# Side-chain edits in a minibinder against a RelE/ParE family toxin

The site on this bacterial type II toxin-antitoxin system RelE/ParE family toxin posed a mixed chemical problem: a binder had to cover nonpolar side chains on strands and helices while accommodating the glutamates and arginines around them.

Target sequence: MPYEIILAPEAVEDLRGLRADVRQKVREAIETFLKYEPTKVSKSRIKRLRGMSRPQYRLRVDEIRVFYDVTDETVEILAIVPKLEAETWLAQEGEPDEGSSPSGNSERSI

Starting 89-residue minibinder: KKEEEEEETSAARRLRRRLAGTREAYLELFQEYLADFLALLKAAAYRAKKKKKKGGDGEEEAATRADLADYAWMFKLFAKILERFAREE

A model of the two together, with the target as the first chain:
Amino acid sequence: MPYEIILAPEAVEDLRGLRADVRQKVREAIETFLKYEPTKVSKSRIKRLRGMSRPQYRLRVDEIRVFYDVTDETVEILAIVPKLEAETWLAQEGEPDEGSSPSGNSERSI
Amino acid sequence: KKEEEEEETSAARRLRRRLAGTREAYLELFQEYLADFLALLKAAAYRAKKKKKKGGDGEEEAATRADLADYAWMFKLFAKILERFAREE
């Protein structure tokens, strides 16, 4: 049974900003790898992001990284960014694992 | 194996809040996507009128077809999102 794929508003904008040939490759990869087995970690396609509560996974499409969460039978794509911007996006938009939330001992920014 | 309800409750609450905050953003993006699509159709219709004098160029047809495939895919995604919002209302 296929997962329902949802793009967050930022991911819709990310897709619109891609060149047509890159966008086609990303679209095909999402349909190929995330529709049926979005949690199946593979050697170079899907990785589970340890230490992050959001996003949970990263799909690699050549020079593009697709960050997404899986909830029930839904894949929510959060961002579609170049690999060169992936660490920056994670630092700015990612939510670290709550298990590392100290009781205020390190001037947490939130 | 079944998911743990306590963590699902916290994650589910965050997801619901995020979806509620994105409903209007989705509608705005849908309208923008429709406007882009209509502009594409108008350009294609204009080129078709010009090509009535002479045969068209196959390369332009291929580029237009690729754009239409992108829009078709995105409209399917928008339909699912809008249906989801309607069901949850």

All structures and binding outcomes were computed, and none was tested experimentally. The binder met the toxin through its second and third helices. Each candidate was made from, and compared with, the incumbent, the best design so far. Residues belong to the binder unless assigned to the target.

## The two contact helices

The first candidate changed alanine 25 to glycine in helix 2, where the alanine rested on target Pro9. Our model estimated that this edit diminished binding. No reliable pose emerged, but glycine plausibly cost both a small nonpolar contact and some helix stability.

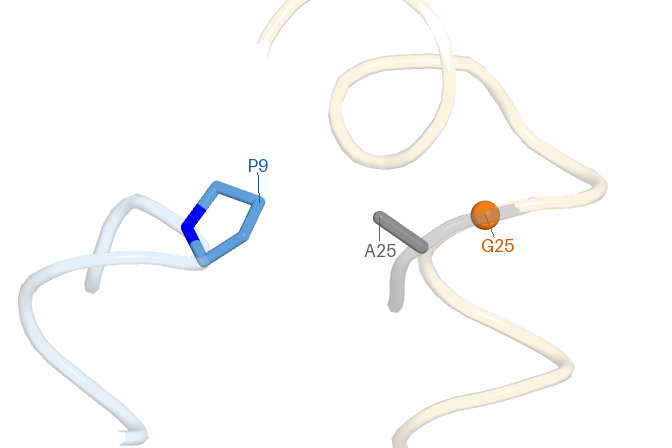
Alanine 25 to glycine beside target Pro9, with the old side chain in gray, the new in orange and target residues in blue. In every panel, a dashed line is a polar contact in that particular model; the text counts only contacts that most of the models share.

In helix 3, aspartate 70 to glycine replaced a residue that lay against target Arg23 and formed salt bridges with target Arg23 and Arg27. This variant was predicted to bind less avidly than the incumbent. Its placement was uncertain, though removing the carboxylate presumably deprived both arginines of a partner.

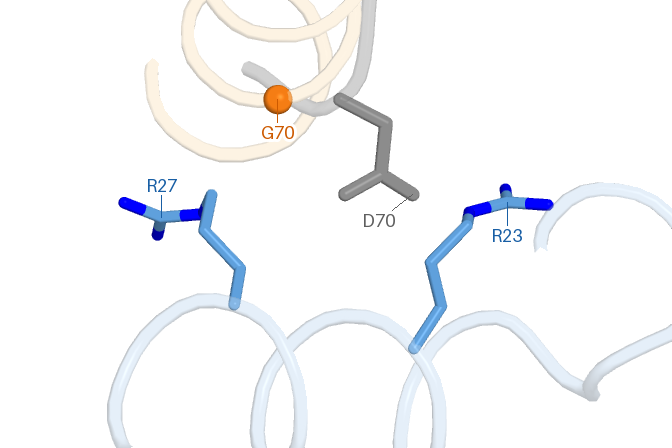
Aspartate 70 to glycine, with target Arg23 and Arg27.

The next candidate combined arginine 14 to tyrosine, leucine 15 to methionine and lysine 80 to phenylalanine. Arg14 had no persistent contact, Leu15 lay against target Glu76, and Lys80 grazed target Glu4. In the model, the combination seemed strongly unfavorable to binding. No dependable complex was obtained. Trading two positive charges for aromatic rings may have suited the acidic strands poorly, but no edit was isolated.

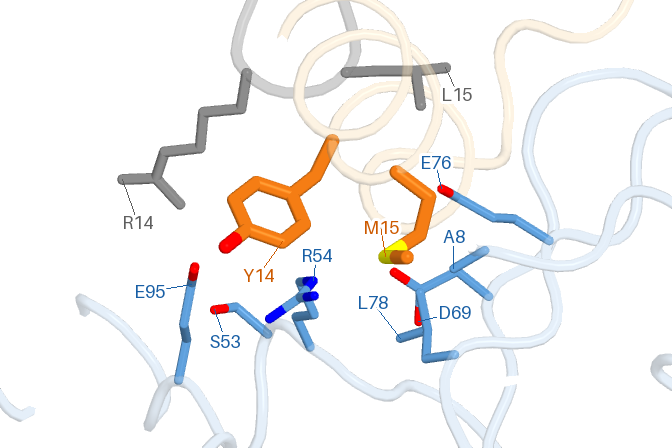
Leucine 15 to methionine and arginine 14 to tyrosine, overlaid on the earlier pose near target Arg54, Glu76 and Leu78.

Arginine 18 to glutamate was paired with alanine 69 to lysine. Arg18 formed a salt bridge with target Glu76 while touching the like-charged target Arg54, and Ala69 brushed target Arg27. The variant was expected to bind less tightly than the incumbent. It could not be positioned reliably; either new side chain might have been repelled by a like charge, Glu18 by target Glu76 or Lys69 by target Arg27.

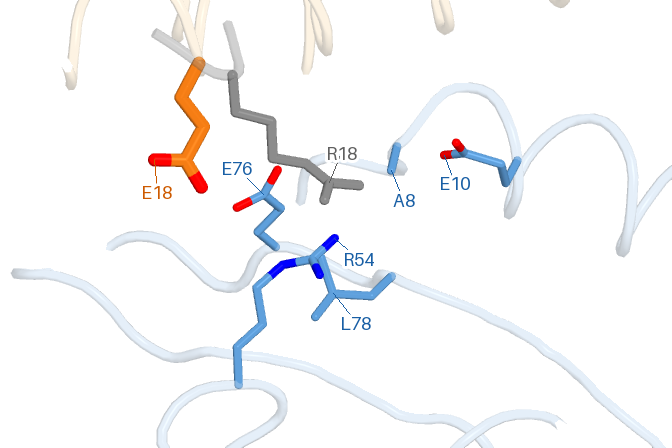
Arginine 18 to glutamate, overlaid on the earlier pose near target Glu10, Arg54 and Glu76.

Another candidate carried alanine 25 to isoleucine, phenylalanine 78 to tryptophan and arginine 84 to histidine. Ala25 touched target Pro9, Phe78 skimmed target Val12, and Arg84 paired with target Glu4 while lying on target Ile6. Our model estimated that these edits weakened binding. Without a trustworthy pose, the probable loss of the salt bridge could not be separated from the effects of added bulk.

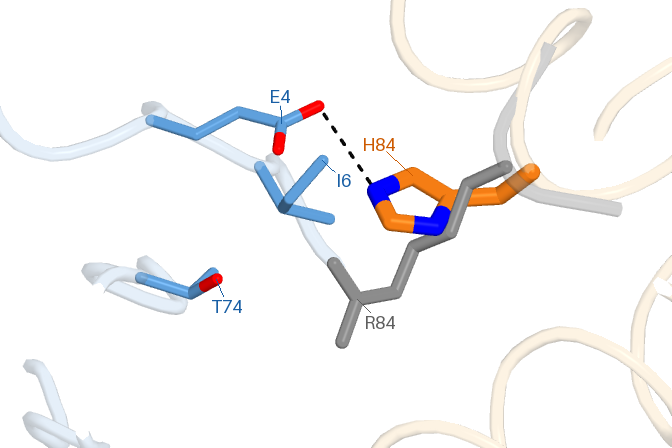
Arginine 84 to histidine, with target Glu4, Ile6 and Thr74.

Aspartate 70 to glutamate, also made in the starting design, lengthened the acid facing target Arg23 and Arg27. This variant was predicted to bind more avidly and became the incumbent. Glu70 kept the packing and salt bridge with target Arg23 but did not pair with target Arg27. The extra methylene may have allowed a better-placed ion pair.

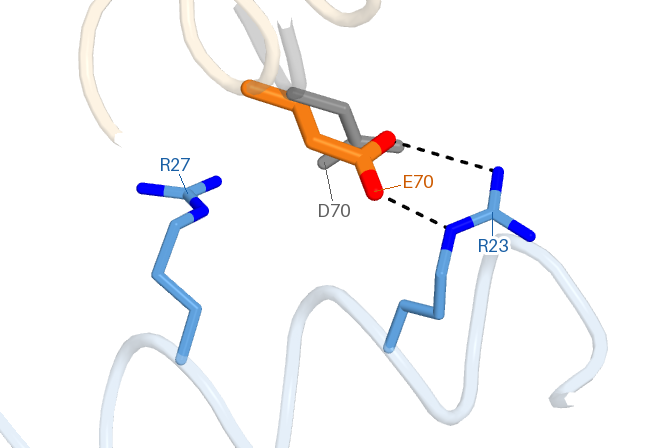
Aspartate 70 to glutamate, with target Arg23 and Arg27.

## The nonpolar center and the strand edge

Leucine 29 to phenylalanine enlarged a side chain seated against target Pro9 and Val12. In the computed comparison, this edit seemed highly unfavorable to binding. No credible pose was found; the rigid ring was probably too large for the space leucine filled.

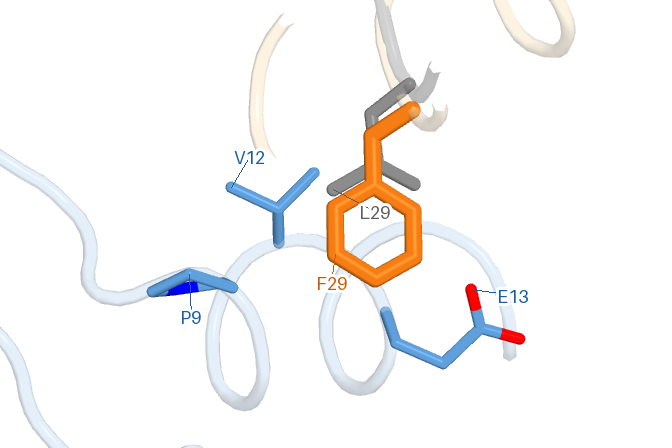
Leucine 29 to phenylalanine, with target Pro9, Val12 and Glu13.

Arginine 18 to lysine altered the cation beside target Arg54 and Glu76. The variant was expected to bind about as well as the incumbent and was not retained. Lys18 made no lasting contact. Elsewhere, Trp73 gained target Leu7, while Leu77 lost target Ile5 and Ile81 lost target Ile6. Relief of repulsion from target Arg54 may have offset the lost salt bridge.

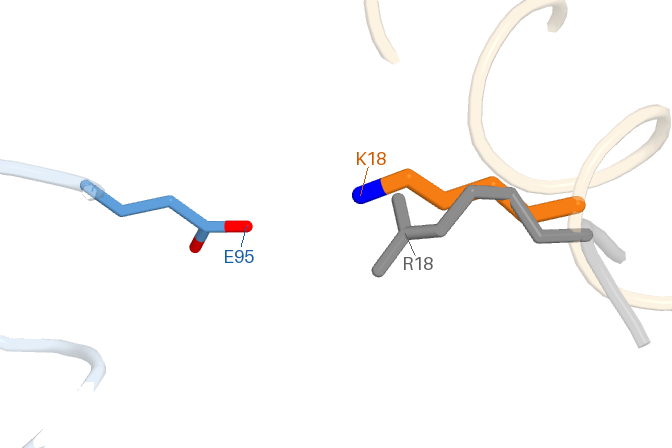
Arginine 18 to lysine, with the earlier binder overlaid on the new pose and target Glu95 drawn.

Alanine 12 to serine modified a residue in marginal contact with target Thr71 and Asp72. Our model estimated that binding was essentially unchanged, and alanine was kept. Ser12 found no steady partner, suggesting that this peripheral position contributed little.

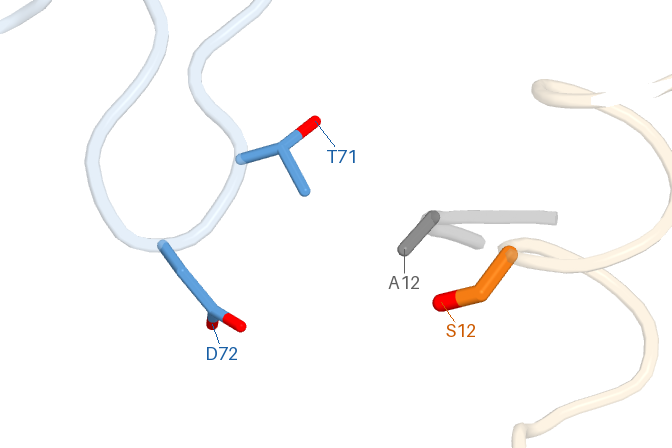
Alanine 12 to serine, with target Thr71 and Asp72.

Leucine 77 to tyrosine replaced a side chain lying on target strand residues Ile5 and Leu7. The variant was predicted to bind less avidly than the incumbent. Its binding geometry remained unresolved, but a broad ring with a polar hydroxyl probably fitted this aliphatic patch poorly.

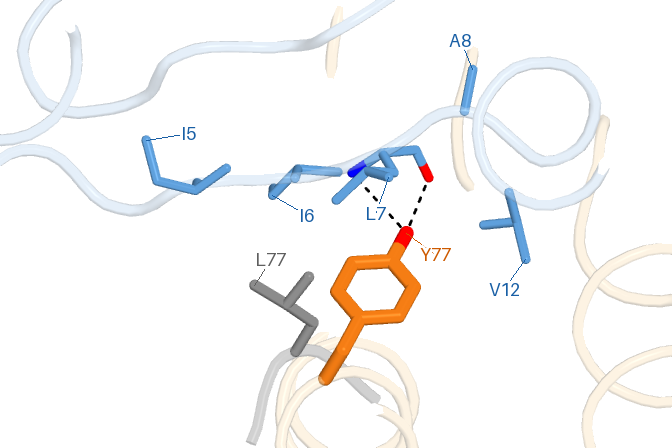
Leucine 77 to tyrosine, with target Ile5, Ile6, Leu7, Ala8 and Val12.

Glutamate 70 to aspartate came with arginine 84 to valine. Glu70 paired with target Arg23, while Arg84 bridged to target Glu4, touched target Ile6 and hydrogen-bonded to target Thr74. Together, the edits seemed very unfavorable to predicted binding. No reliable complex resulted. Aspartate had already ranked below glutamate, and valine, unable to make arginine's polar contacts, likely added to the loss.

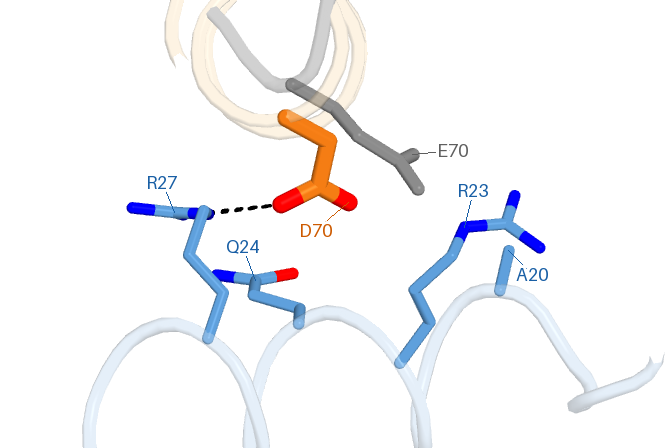
Glutamate 70 to aspartate, with target Ala20, Arg23, Gln24 and Arg27.

Alanine 66 to leucine was combined with leucine 77 to methionine. Ala66 had no regular partner, whereas Leu77 touched target Ile5 and Leu7. The variant was expected to bind more tightly, and both edits were carried forward. Leu66 reached target Arg23, Met77 settled against target Ile6, and Trp73 gained target Leu7. Broader nonpolar coverage and methionine's flexibility were both plausible causes, and could not be told apart.

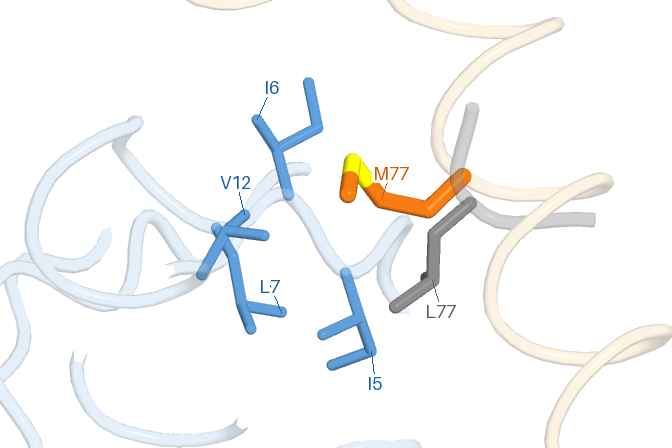
Leucine 77 to methionine, with target Ile5, Ile6, Leu7 and Val12.

## The target's Pro9 region and the charged rim

The next candidate made three edits: glycine 21 to arginine, threonine 22 to lysine and alanine 69 to lysine. Gly21 lacked a stable contact, Thr22 touched target Pro9, and Ala69 grazed target Arg27. Our model estimated that the set boosted binding, and all three entered the incumbent. Lys22 retained target Pro9 and paired with target Glu76, while Arg18 lost that salt bridge and its like-charge approach to target Arg54. Arg21 had no steady partner, and Lys69 only brushed target Arg27. Rearranged charges or greater helix propensity may have helped. Lys69 was evidently tolerable here, pointing tentatively to Glu18 in the earlier pairing.

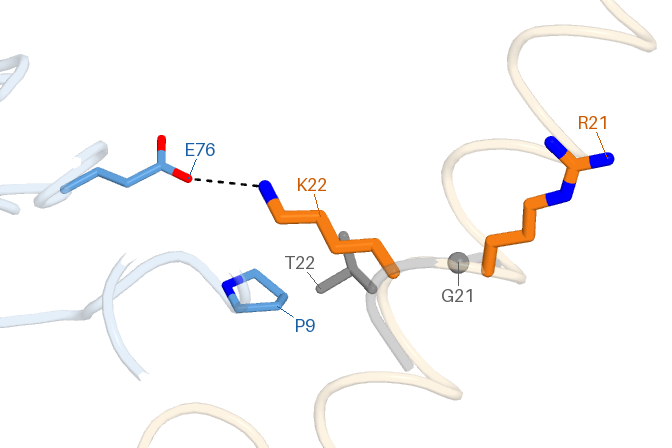
Threonine 22 to lysine and glycine 21 to arginine, with target Pro9 and Glu76.

Leucine 29 to isoleucine, methionine 74 to glutamine and methionine 77 to phenylalanine were tried together. Leu29 contacted target Pro9 and Val12, Met74 target Val12, and Met77 target Ile6. The variant was predicted to bind far less avidly than the incumbent. It had no well-defined pose. Branching near the backbone, added polarity and aromatic bulk could each have disturbed the nonpolar center.

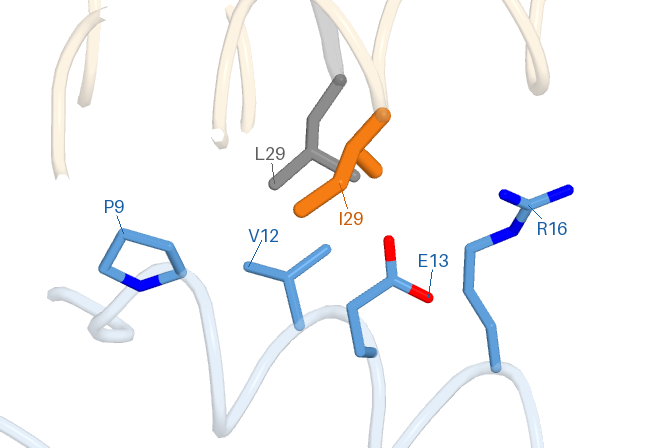
Leucine 29 to isoleucine, with target Pro9, Val12, Glu13 and Arg16.

Alanine 25 to glutamate put an acid at a position touching target Pro9. The edit seemed favorable to modelled binding and was retained. Glu25 still touched target Pro9 but lay near the like-charged target Glu10. Leu15 gained target Thr74 and Glu76, Arg18 again approached target Arg54, and Lys22 lost its bridge to target Glu76. These mixed changes did not clearly explain the gain.

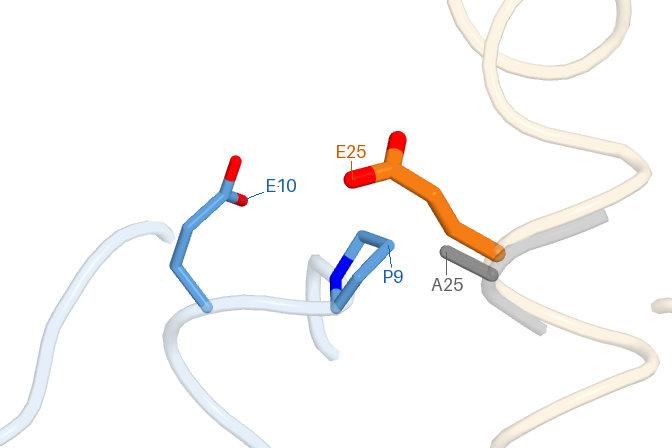
Alanine 25 to glutamate, with target Pro9 and Glu10.

Alanine 43 to arginine accompanied glutamate 70 to leucine. Ala43 made no consistent contact, and Glu70 formed a salt bridge with target Arg23. The variant was expected to bind much less tightly than the incumbent. Leu70 still touched target Arg23 without pairing its charge, and Arg43 found no partner. Met77 lost target Leu7, and Arg84 lost its contact with target Ile6 and hydrogen bond to target Thr74. The missing carboxylate was the likelier cause, consistent with the glycine result at position 70, although Arg43 could not be excluded.

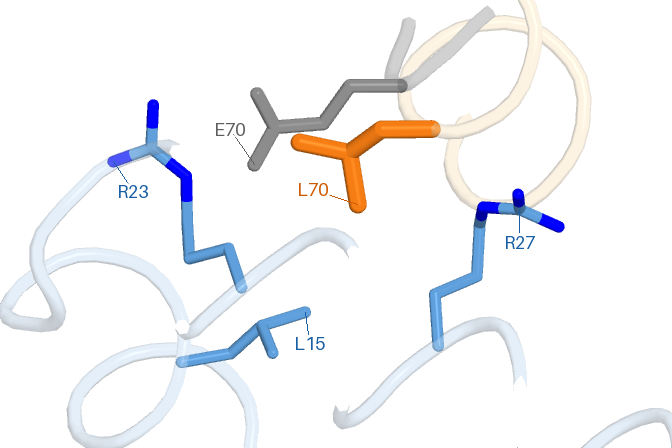
Glutamate 70 to leucine, with target Leu15, Arg23 and Arg27.

## The whole interface

The best design was the candidate that introduced Glu25, which also carried Arg21, Lys22, Leu66, Lys69, Glu70 and Met77. It was predicted to bind far better than the start, with a confidently modelled interface.

Final sequence: KKEEEEEETSAARRLRRRLARKREEYLELFQEYLADFLALLKAAAYRAKKKKKKGGDGEEEAATRLDLKEYAWMFKMFAKILERFAREE

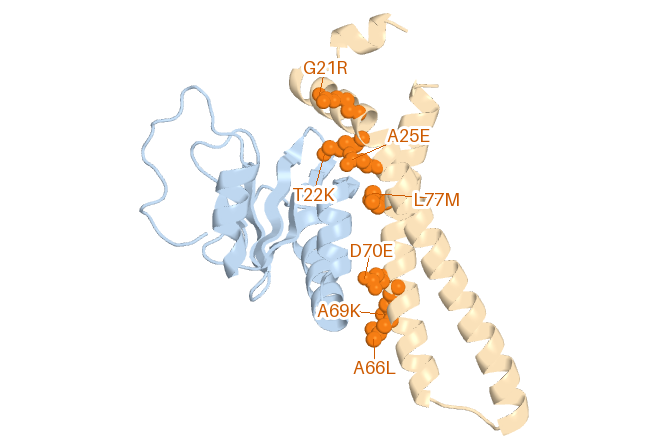
The final complex, with the target in pale blue, the binder in pale orange and side chains that differ from the start as orange spheres.

The predictions favored a closely fitted nonpolar center, with leucine at 29 against target Pro9 and Val12, and flexible, nonaromatic Met74 and Met77 against target Val12, Ile6 and Leu7. Tyr26 and Trp73 added packing and hydrogen bonds to the target's Leu7 backbone and Glu31, respectively, while Glu32 and Asp36 paired with target Arg16, although these four were never varied.

Around that center, the predictions favored glutamate at 70 for target Arg23 and glutamate over alanine or glycine at 25. Combined edits gave less direct support to arginine at 84 for target Glu4, lysine at 22 and leucine at 66. The predictions argued against aromatic rings at 29 or 77, glycine at 25, an uncharged residue at 70 and, more tentatively, an acid at 18.